Substitutions in a nanobody directed at a TOG domain protein

The target is an XMAP215/Dis1/CLASP TOG domain-containing protein from Eumetazoa.

Target sequence: MAEEVDFNKLPLEERVQHKVWKARVSGYEGCVKHFKTIDDENSNEFSKYVSLLKKFVVDSNAVAQEKGLDAVLTFVECASPTISGRY

Starting nanobody, numbered sequentially along the chain: QVQLQESGGGLVQAGGSLRLSCAASGTISNIILMGWYRQAPGKERELVASIILNRLLLYADSVKGRFTISRDNAKNTVYLQMNSLKPEDTAVYYCAVIRKIRSPGRSIAEYWGQGTQVTVSS

This is the structural model for those sequences.
């Protein structure tokens, strides 16, 4: 079982969609860091997450919801307006 | 707080259109999200459409191409234009506002409207 798994070792895309809210928090925090490291605001890395953002803002866990919103706000700050303004 | 005044719900036949409005007033500084959520009987509340930082528009896949969210910044009012309505769109629609705040233990505050019923008959 993944209950005691170190969530930081799972891929970001898996973490943000995980059943366990603490894994989703780890994923959202990882997304914040990841988006800030991307030099090219038009990078395909941003496009890869755009479809997931709608789930970040509706997280059912209150702690995870705040972290999901942080990740969305970071996305908006870092990604090209062309990418962030289309969705 | 924030006071939310919703309007525009009702009964409409499939294929029809409705326009929802939600005006925000009160302590409206630092709004980061304005949008619409819905909840059908027996289902969880889901995002329908939102505007984040006046830049990012997010839509549920089930409404893309049919619904359009827009905002009048001068009036702090958000609109949801709902076209090509289907019976599956039947739900209570809630206006939502999220503000950035400074409070011990909290960084955001959520405000919700009372909800407006949208019923789409076949």
């Amino acid at each position: 079982m993944a209950e005691e798994v170190d969530f930081n070792k799972l891929p970001l895309e898996e973490r943000v969609q995980h059943k366990v809210w603490k894994a989703r928090v780890s994923g959202y925090e990882g997304c914040v860091k990841h988006f800030k490291t991307i030099d090219d605001e038009n990078s395909n890395e941003f496009s890869k997450y755009v479809s997931l953002l709608k789930k970040f803002v509706v997280d059912s866990n209150a702690v995870a919801q705040e972290k999901g919103l942080d990740a969305v706000l970071t996305f908006v700050e870092c990604a090209s307006p062309t990418i962030s303004g289309r969705y | 707080q924030v006071q939310l005044q919703e309007s525009g719900g009702g009964l409409v036949q499939a294929g029809g259109s409705l326009r929802l409005s939600c005006a925000a007033s009160g302590t409206i500084s630092n709004i980061i999200l304005m949008g619409w959520y819905r909840q059908a009987p027996g289902k969880e509340r889901e995002l329908v459409a939102s505007i984040i930082l006046n830049r990012l528009l997010l839509y549920a896949d089930s409404v893309k191409g049919r619904f359009t969210i827009s905002r009048d910044n001068a009036k702090n009012t958000v609109y949801l234009q709902m076209n090509s309505l289907k019976p599956e769109d039947t739900a209570v629609y809630y206006c939502a506002v999220i503000r950035k705040i400074r409070s011990p233990g909290r960084s955001i505050a959520e405000y919700w409207g009372q909800g407006t019923q949208v019923t789409v008959s076949s």

All structures and binding effects described here are computed, not measured.

The first variant is Ile108Trp, in the nanobody's CDR3, where isoleucine rests against target Glu66 and Leu69. Predicted binding is improved, and this becomes the parent. Tryptophan keeps those contacts, reaches target Leu73 and hydrogen bonds to target Asp70, although binder Ser107 loses its hydrogen bond to Glu66. The indole probably suits this patch because it combines a broad nonpolar face with an NH donor.

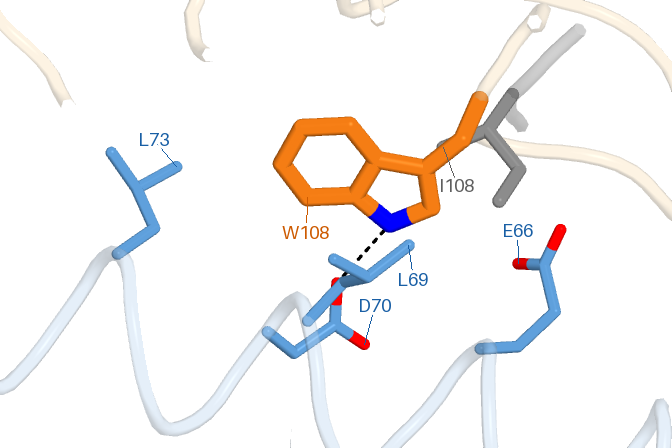
Ile108Trp near target Glu66, Leu69, Asp70 and Leu73, with the old side chain gray, the new one orange and target residues blue. The close-ups each come from a single predicted structure, whose polar contacts are dashed; only those that persist from model to model count as bonds in the text.

Leu57Ser/Tyr59Phe changes CDR2 residues that only graze the target, Leu57 at Ser84 and Tyr87, and Tyr59 at Lys54 and Tyr87. The result is a large predicted gain, and both substitutions are carried forward. Ser57 stays peripheral, while the Phe59 backbone hydrogen bonds to target Lys54. Binder Leu33 gains contact with target Leu69, and some other contacts lapse. The nanobody may be seated better overall, but neither substitution can be credited alone.

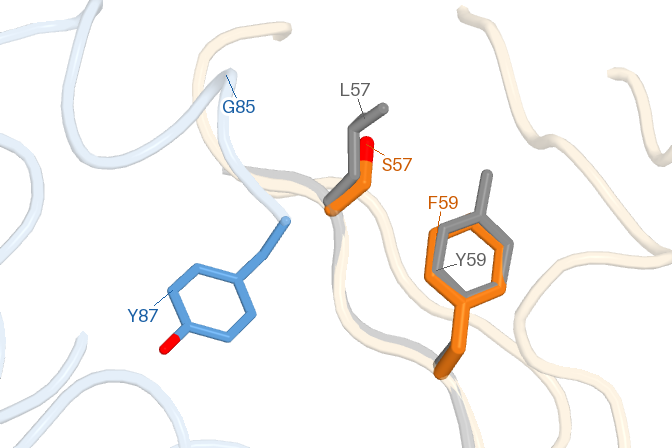
Tyr59Phe and Leu57Ser with target Gly85 and Tyr87.

In Leu56Val/Phe59Glu, the leucine being replaced lies against target Phe75, Val76 and Ser84, and the phenylalanine makes the backbone bond to target Lys54. The variant scores far below the parent. Glu59 preserves that bond, but Val56 no longer reaches Phe75, and binder Leu33 loses target Leu69. Poorer filling of a nonpolar patch is a plausible cause, though the added charge could also contribute.

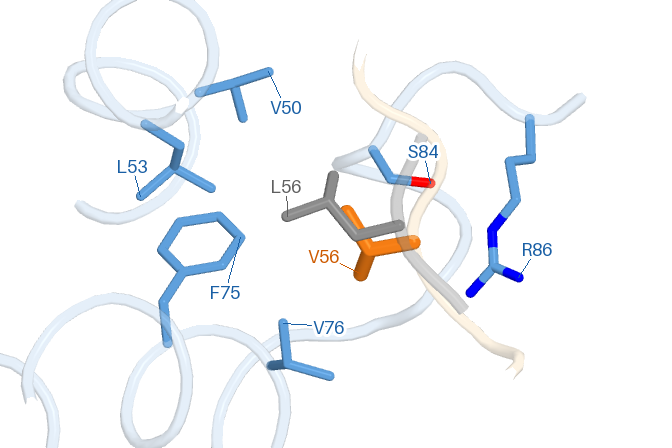
Leu56Val among target Leu53, Phe75, Val76 and Ser84.

Leu53Arg/Trp108Ile replaces a CDR2 leucine touching target Val76 and the tryptophan spanning target Glu66, Leu69, Asp70 and Leu73. The modelled interface deteriorates sharply. Arg53 contacts Leu73 in place of Val76, while Ile108 gives up Leu73 and the Asp70 bond. Undoing the earlier gain probably explains part of the loss, and a charge beside nonpolar residues may add to it.

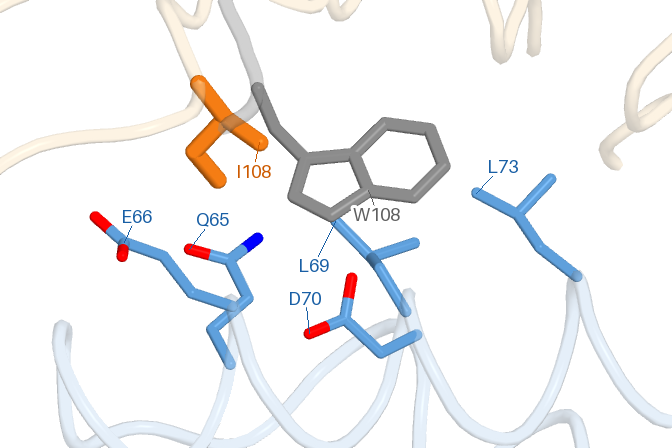
Trp108Ile with target Glu66, Leu69, Asp70 and Leu73.

Next comes Leu33Ser/Ser57His. In the parent, Leu33 of CDR1 sits against target Val57 and Leu69, and Ser57 just brushes target Tyr87. The calculation strongly disfavors the pair. No reliable binding arrangement emerges, so new contacts cannot be described. A small polar serine would be expected to cover the valine and leucine poorly, but the histidine may share responsibility.

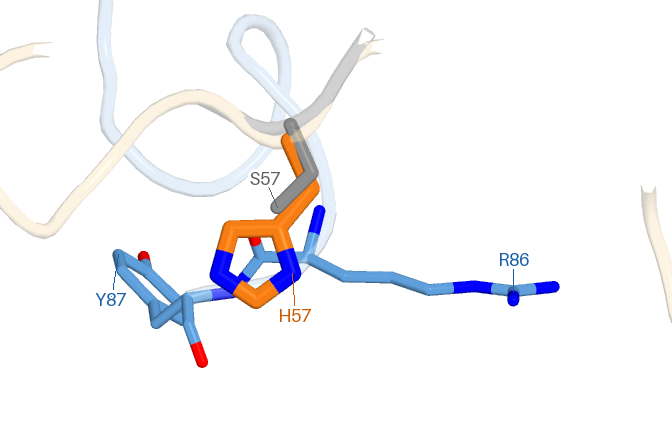
Ser57His beside target Arg86 and Tyr87.

Leu56Tyr/Trp108Asp alters both the leucine on target Phe75, Val76 and Ser84 and the tryptophan on target Glu66, Leu69, Asp70 and Leu73. Predicted binding is greatly reduced, and the placement of the nanobody becomes uncertain. Aspartate would remove the ring and bring negative charge toward acidic Glu66 and Asp70, a likely penalty whatever the tyrosine does.

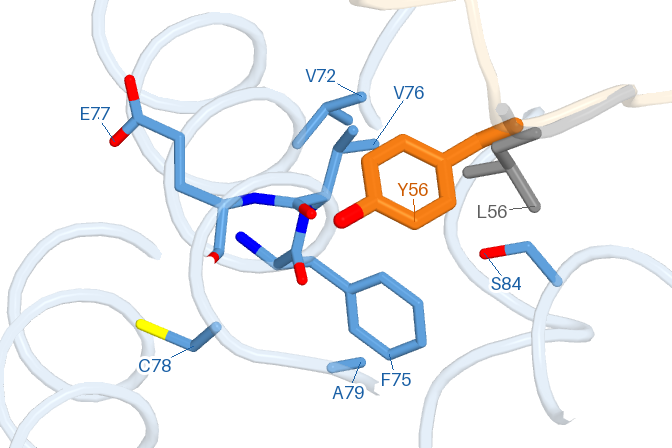
Leu56Tyr laid onto the parent's pose, near target Val72, Phe75, Val76 and Ser84.

Leu53Ile/Leu58Trp changes binder Leu53, which touches target Val76, and binder Leu58, which touches the target's own Leu53 and Lys54. This gives a large predicted loss, with no trustworthy model of the complex. Both new residues are hydrophobic, so shape may be the issue: isoleucine branches closer to the backbone, and tryptophan needs much more room than leucine.

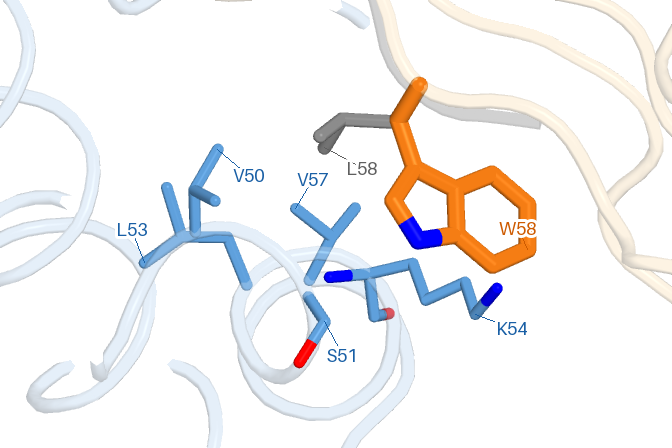
Leu58Trp laid onto the parent's pose, near target Leu53, Lys54 and Val57.

Leu56Tyr/Arg106Lys again replaces the leucine on target Phe75, Val76 and Ser84, together with an arginine only loosely touching target Glu66. It scores well below the parent, by a large margin. Lys106 is similarly loose. Tyr56 keeps Val76 and Ser84 but trades Phe75 for target Leu53 and Gly85, and binder Leu33 and Leu58 each lose contact with part of the target. The tyrosine may shift the fit, though its effect is not isolated.

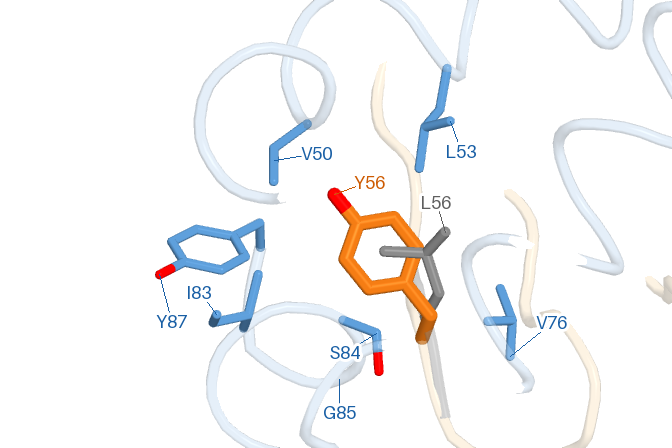
Leu56Tyr with target Leu53, Val76, Ser84 and Gly85.

In Ile52Val/Ile98Asn, the outgoing Ile52 contacts target Val72 and Val76, and Ile98 contacts target Leu69. The calculation favors this variant, which becomes the parent. Val52 holds the same partners, while Asn98 only skims Leu69. Binder Trp108 gains backbone hydrogen bonding with target Glu66, and binder Glu110 bonds to target Gln65. The benefit may therefore be indirect, coming from how CDR3 settles against the helix.

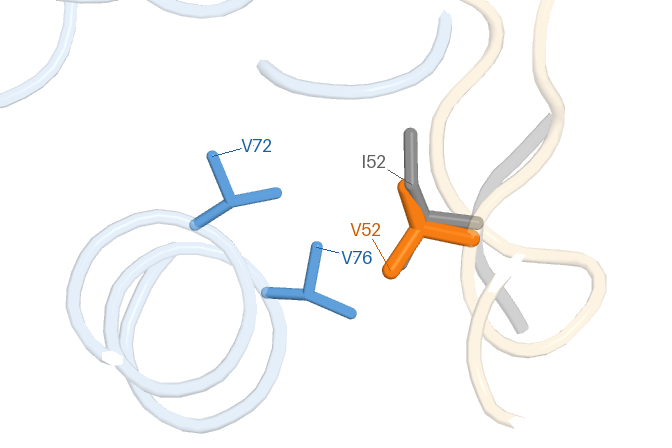
Ile52Val with target Val72 and Val76.

Arg55Lys/Leu56Phe replaces neighbors that both lie on target Val76, with Leu56 also touching target Ser84. Predicted binding is essentially unchanged, so the parent stays. Lys55 hydrogen bonds to the Val76 backbone, and Phe56 adds target Leu53 and Phe75 to its contacts. Extra contacts evidently need not bring a gain. Since a ring is tolerated here, tyrosine's difficulty, if any, may lie in its hydroxyl.

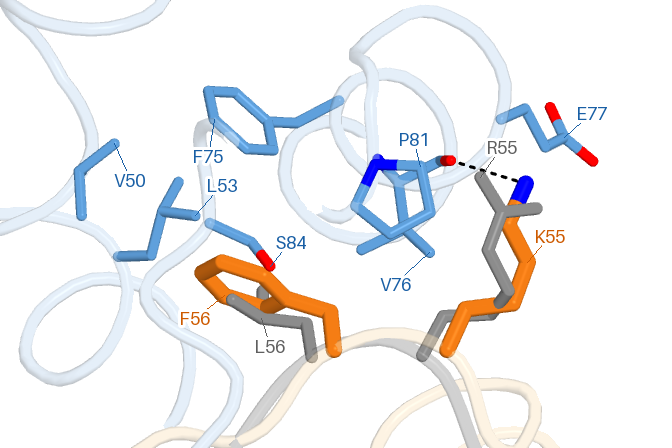
Leu56Phe and Arg55Lys with target Leu53, Phe75, Val76 and Ser84.

Asn98Val/Trp108Ser changes the asparagine skimming target Leu69 and the tryptophan that covers target Glu66, Leu69 and Leu73 and bonds to Glu66 and Asp70. A large predicted loss follows. Val98 remains marginal, Ser108 makes only faint contact with Glu66 and Leu69, and binder Leu33 loses Leu69. Serine is probably too small to replace either the ring's surface or its reach to Asp70.

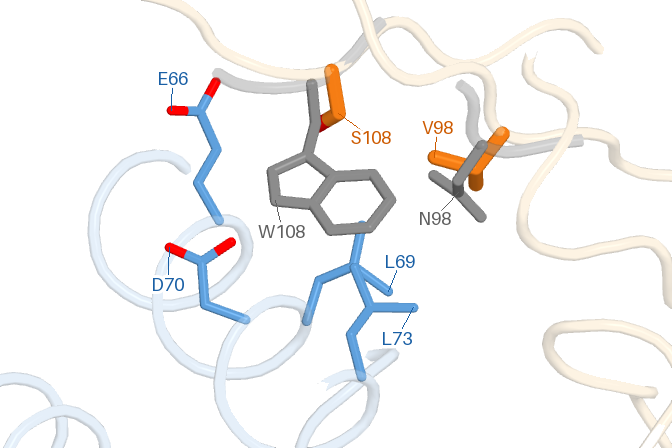
Trp108Ser and Asn98Val with target Glu66, Leu69, Asp70 and Leu73.

Ser107Tyr is a single substitution at a residue whose backbone hydrogen bonds to target Glu66. The modelled interface deteriorates greatly. Tyr107 makes no consistent contact with the target, so the bond is gone and nothing replaces it. A bulky ring may disturb the local loop conformation, which is how a side chain can affect a bond made by the backbone.

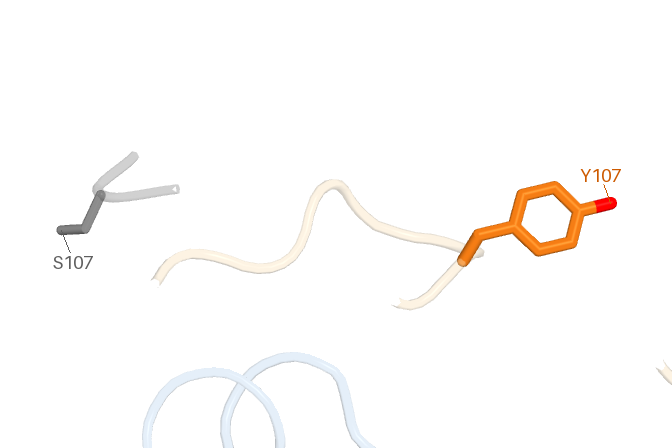
Ser107Tyr with the parent laid onto the new pose, where no target residue is close enough to be drawn.

Asn98Asp/Ser107Ala alters the same Glu66-bonded serine along with the asparagine at the edge of target Leu69. The calculation heavily disfavors it. Asp98 still grazes Leu69, but Ala107 merely brushes Glu66. The bonds from binder Trp108 to target Glu66 and from binder Glu110 to target Gln65 also disappear. Either the new charge near an acidic surface or the missing hydroxyl could unsettle CDR3.

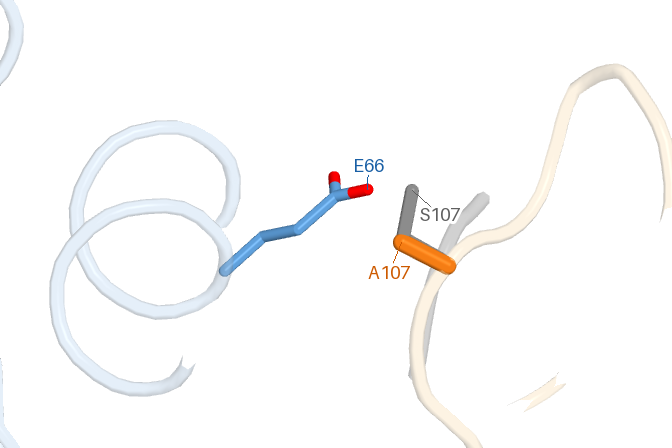
Ser107Ala beside target Glu66.

Arg55Met/Leu56Ser returns to the pair on target Val76, where the leucine also meets target Ser84. Predicted binding is much reduced, and the calculation yields no dependable placement. The tolerated Lys55/Phe56 pair kept a positive charge and a sizeable hydrophobic group. This variant removes both, and either loss could matter.

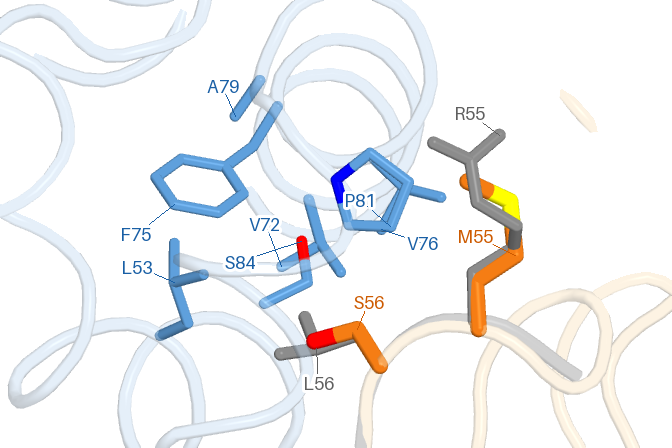
Arg55Met and Leu56Ser laid onto the parent's pose, near target Phe75, Val76 and Ser84.

Val52Ile restores the original residue where valine contacts target Val72 and Val76. It scores about level with the parent, and valine is retained. Isoleucine touches the same residues, so its extra carbon seems immaterial. This reversal also suggests that the gain from Ile52Val/Ile98Asn comes mainly from Asn98.

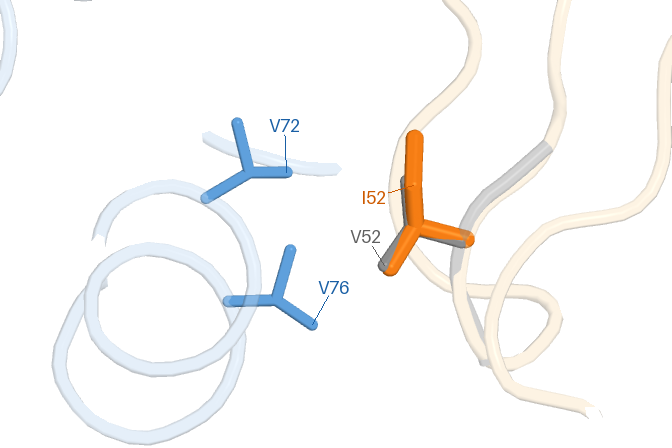
Val52Ile with target Val72 and Val76.

Ser107Arg puts a long, charged side chain on the residue whose backbone bonds to target Glu66. There is no appreciable predicted change, and the parent is kept. Arg107 preserves the bond but lies near the like charge of target Lys67. Binder Lys100 gains contact with target Leu73, while Trp108 loses its backbone bond to Glu66. These effects may cancel, and size alone clearly does not explain the tyrosine result.

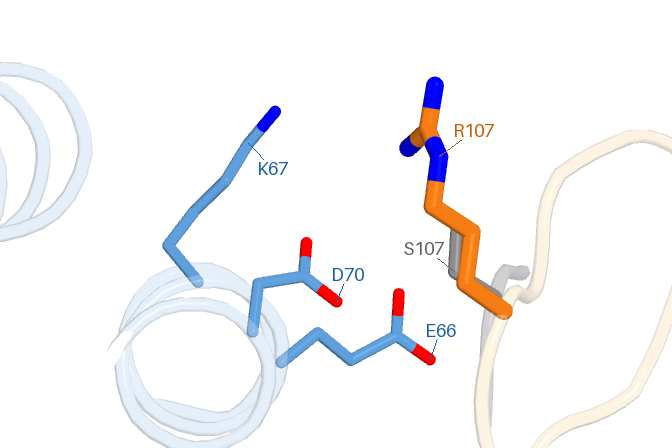
Ser107Arg with target Glu66, Lys67 and Asp70.

Phe59Tyr/Trp108Ile reverts the phenylalanine bonded through its backbone to target Lys54 and the tryptophan engaging target Glu66, Leu69, Asp70 and Leu73. The variant scores far below the parent. Tyr59 only grazes Lys54 and target Tyr87, while Ile108 keeps Glu66 and Leu69 without the hydrogen bonds or Leu73. Losing interactions at both sites probably accounts for the drop.

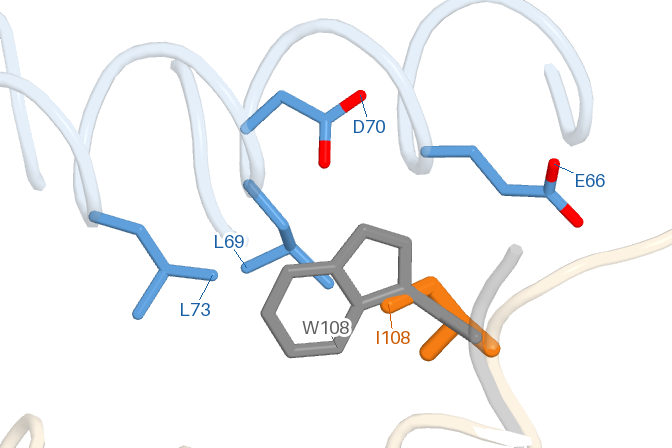
Trp108Ile with target Glu66, Leu69, Asp70 and Leu73.

With Ser107Asn, the serine bonded to target Glu66 gives way to an amide. Predicted binding stays about the same, and serine remains in the parent. Asn107 keeps the backbone bond, although binder Trp108 loses its own. The tolerated residues at 107 are all polar and all preserve this bond, which suggests it matters more than side-chain length.

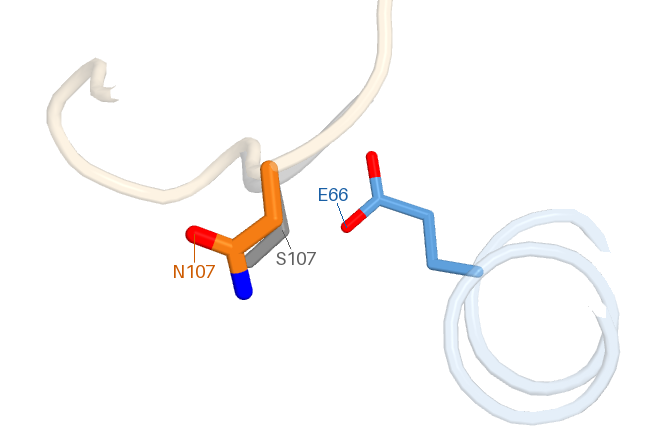
Ser107Asn beside target Glu66.

Leu53Met/Gly105Ala replaces a leucine lying on target Leu73 and Val76 and a glycine in slight contact with target Glu66. The outcome is a predicted loss, and neither substitution is kept. Met53 retains only Val76, Ala105 brushes target Ala62, and binder Trp108 loses its backbone bond to Glu66. Methionine may fit less snugly, or alanine may restrict a loop that benefits from glycine's flexibility.

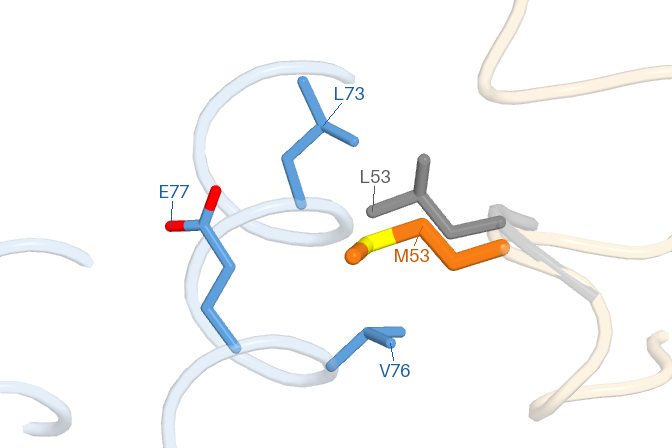
Leu53Met with target Leu73, Val76 and Glu77.

The best design overall is the parent carrying Ile52Val/Leu57Ser/Tyr59Phe/Ile98Asn/Ile108Trp. It scores far above the starting nanobody, and its interface is predicted with confidence.

Final sequence: QVQLQESGGGLVQAGGSLRLSCAASGTISNIILMGWYRQAPGKERELVASIVLNRLSLFADSVKGRFTISRDNAKNTVYLQMNSLKPEDTAVYYCAVNRKIRSPGRSWAEYWGQGTQVTVSS

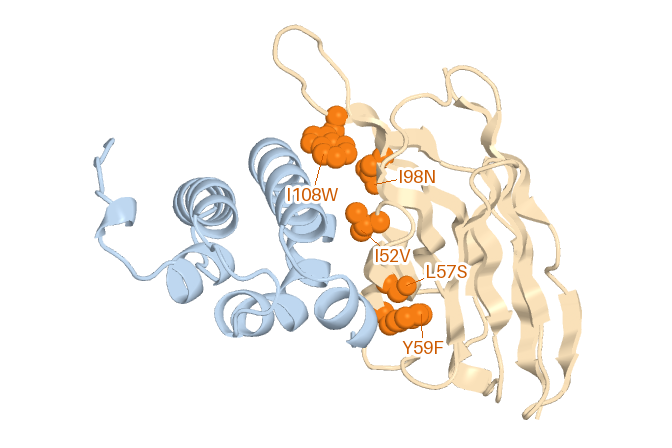
The final complex, with the target pale blue, the nanobody pale orange and side chains that differ from the start as orange spheres.

For this target, the predictions favor hydrophobic coverage of its helices, bordered by polar bonds. The clearest preference is tryptophan at binder position 108, covering target Leu69 and Leu73 while bonding to Glu66 and Asp70. Nonpolar residues supply most of the remaining coverage: Leu33 on target Val57 and Leu69, valine or isoleucine at 52 on target Val72 and Val76, Leu53 on target Leu73 and Val76, Leu56 on target Val76 and Ser84, and Leu58 on target Leu53 and Lys54. Phenylalanine at 56 is tolerated alongside lysine at 55.

Around that core, the favored design pairs Ser57 with Phe59, whose backbone bonds to target Lys54. It has asparagine at 98 and a polar residue at 107 that preserves the backbone bond to target Glu66. Binder Asp61, Lys100 and Arg106 form salt bridges with target Lys54, Asp70 and Glu66, respectively, and binder Glu110 bonds to target Gln65, though their individual contributions are untested.

The predictions argue against smaller residues at 108 and tyrosine at 107. With less certainty, because these changes come in pairs, they also disfavor serine at 33, replacing Leu53, small residues or tyrosine at 56, tryptophan at 58, and new negative charge in CDR3 near the target's acidic Glu66 and Asp70.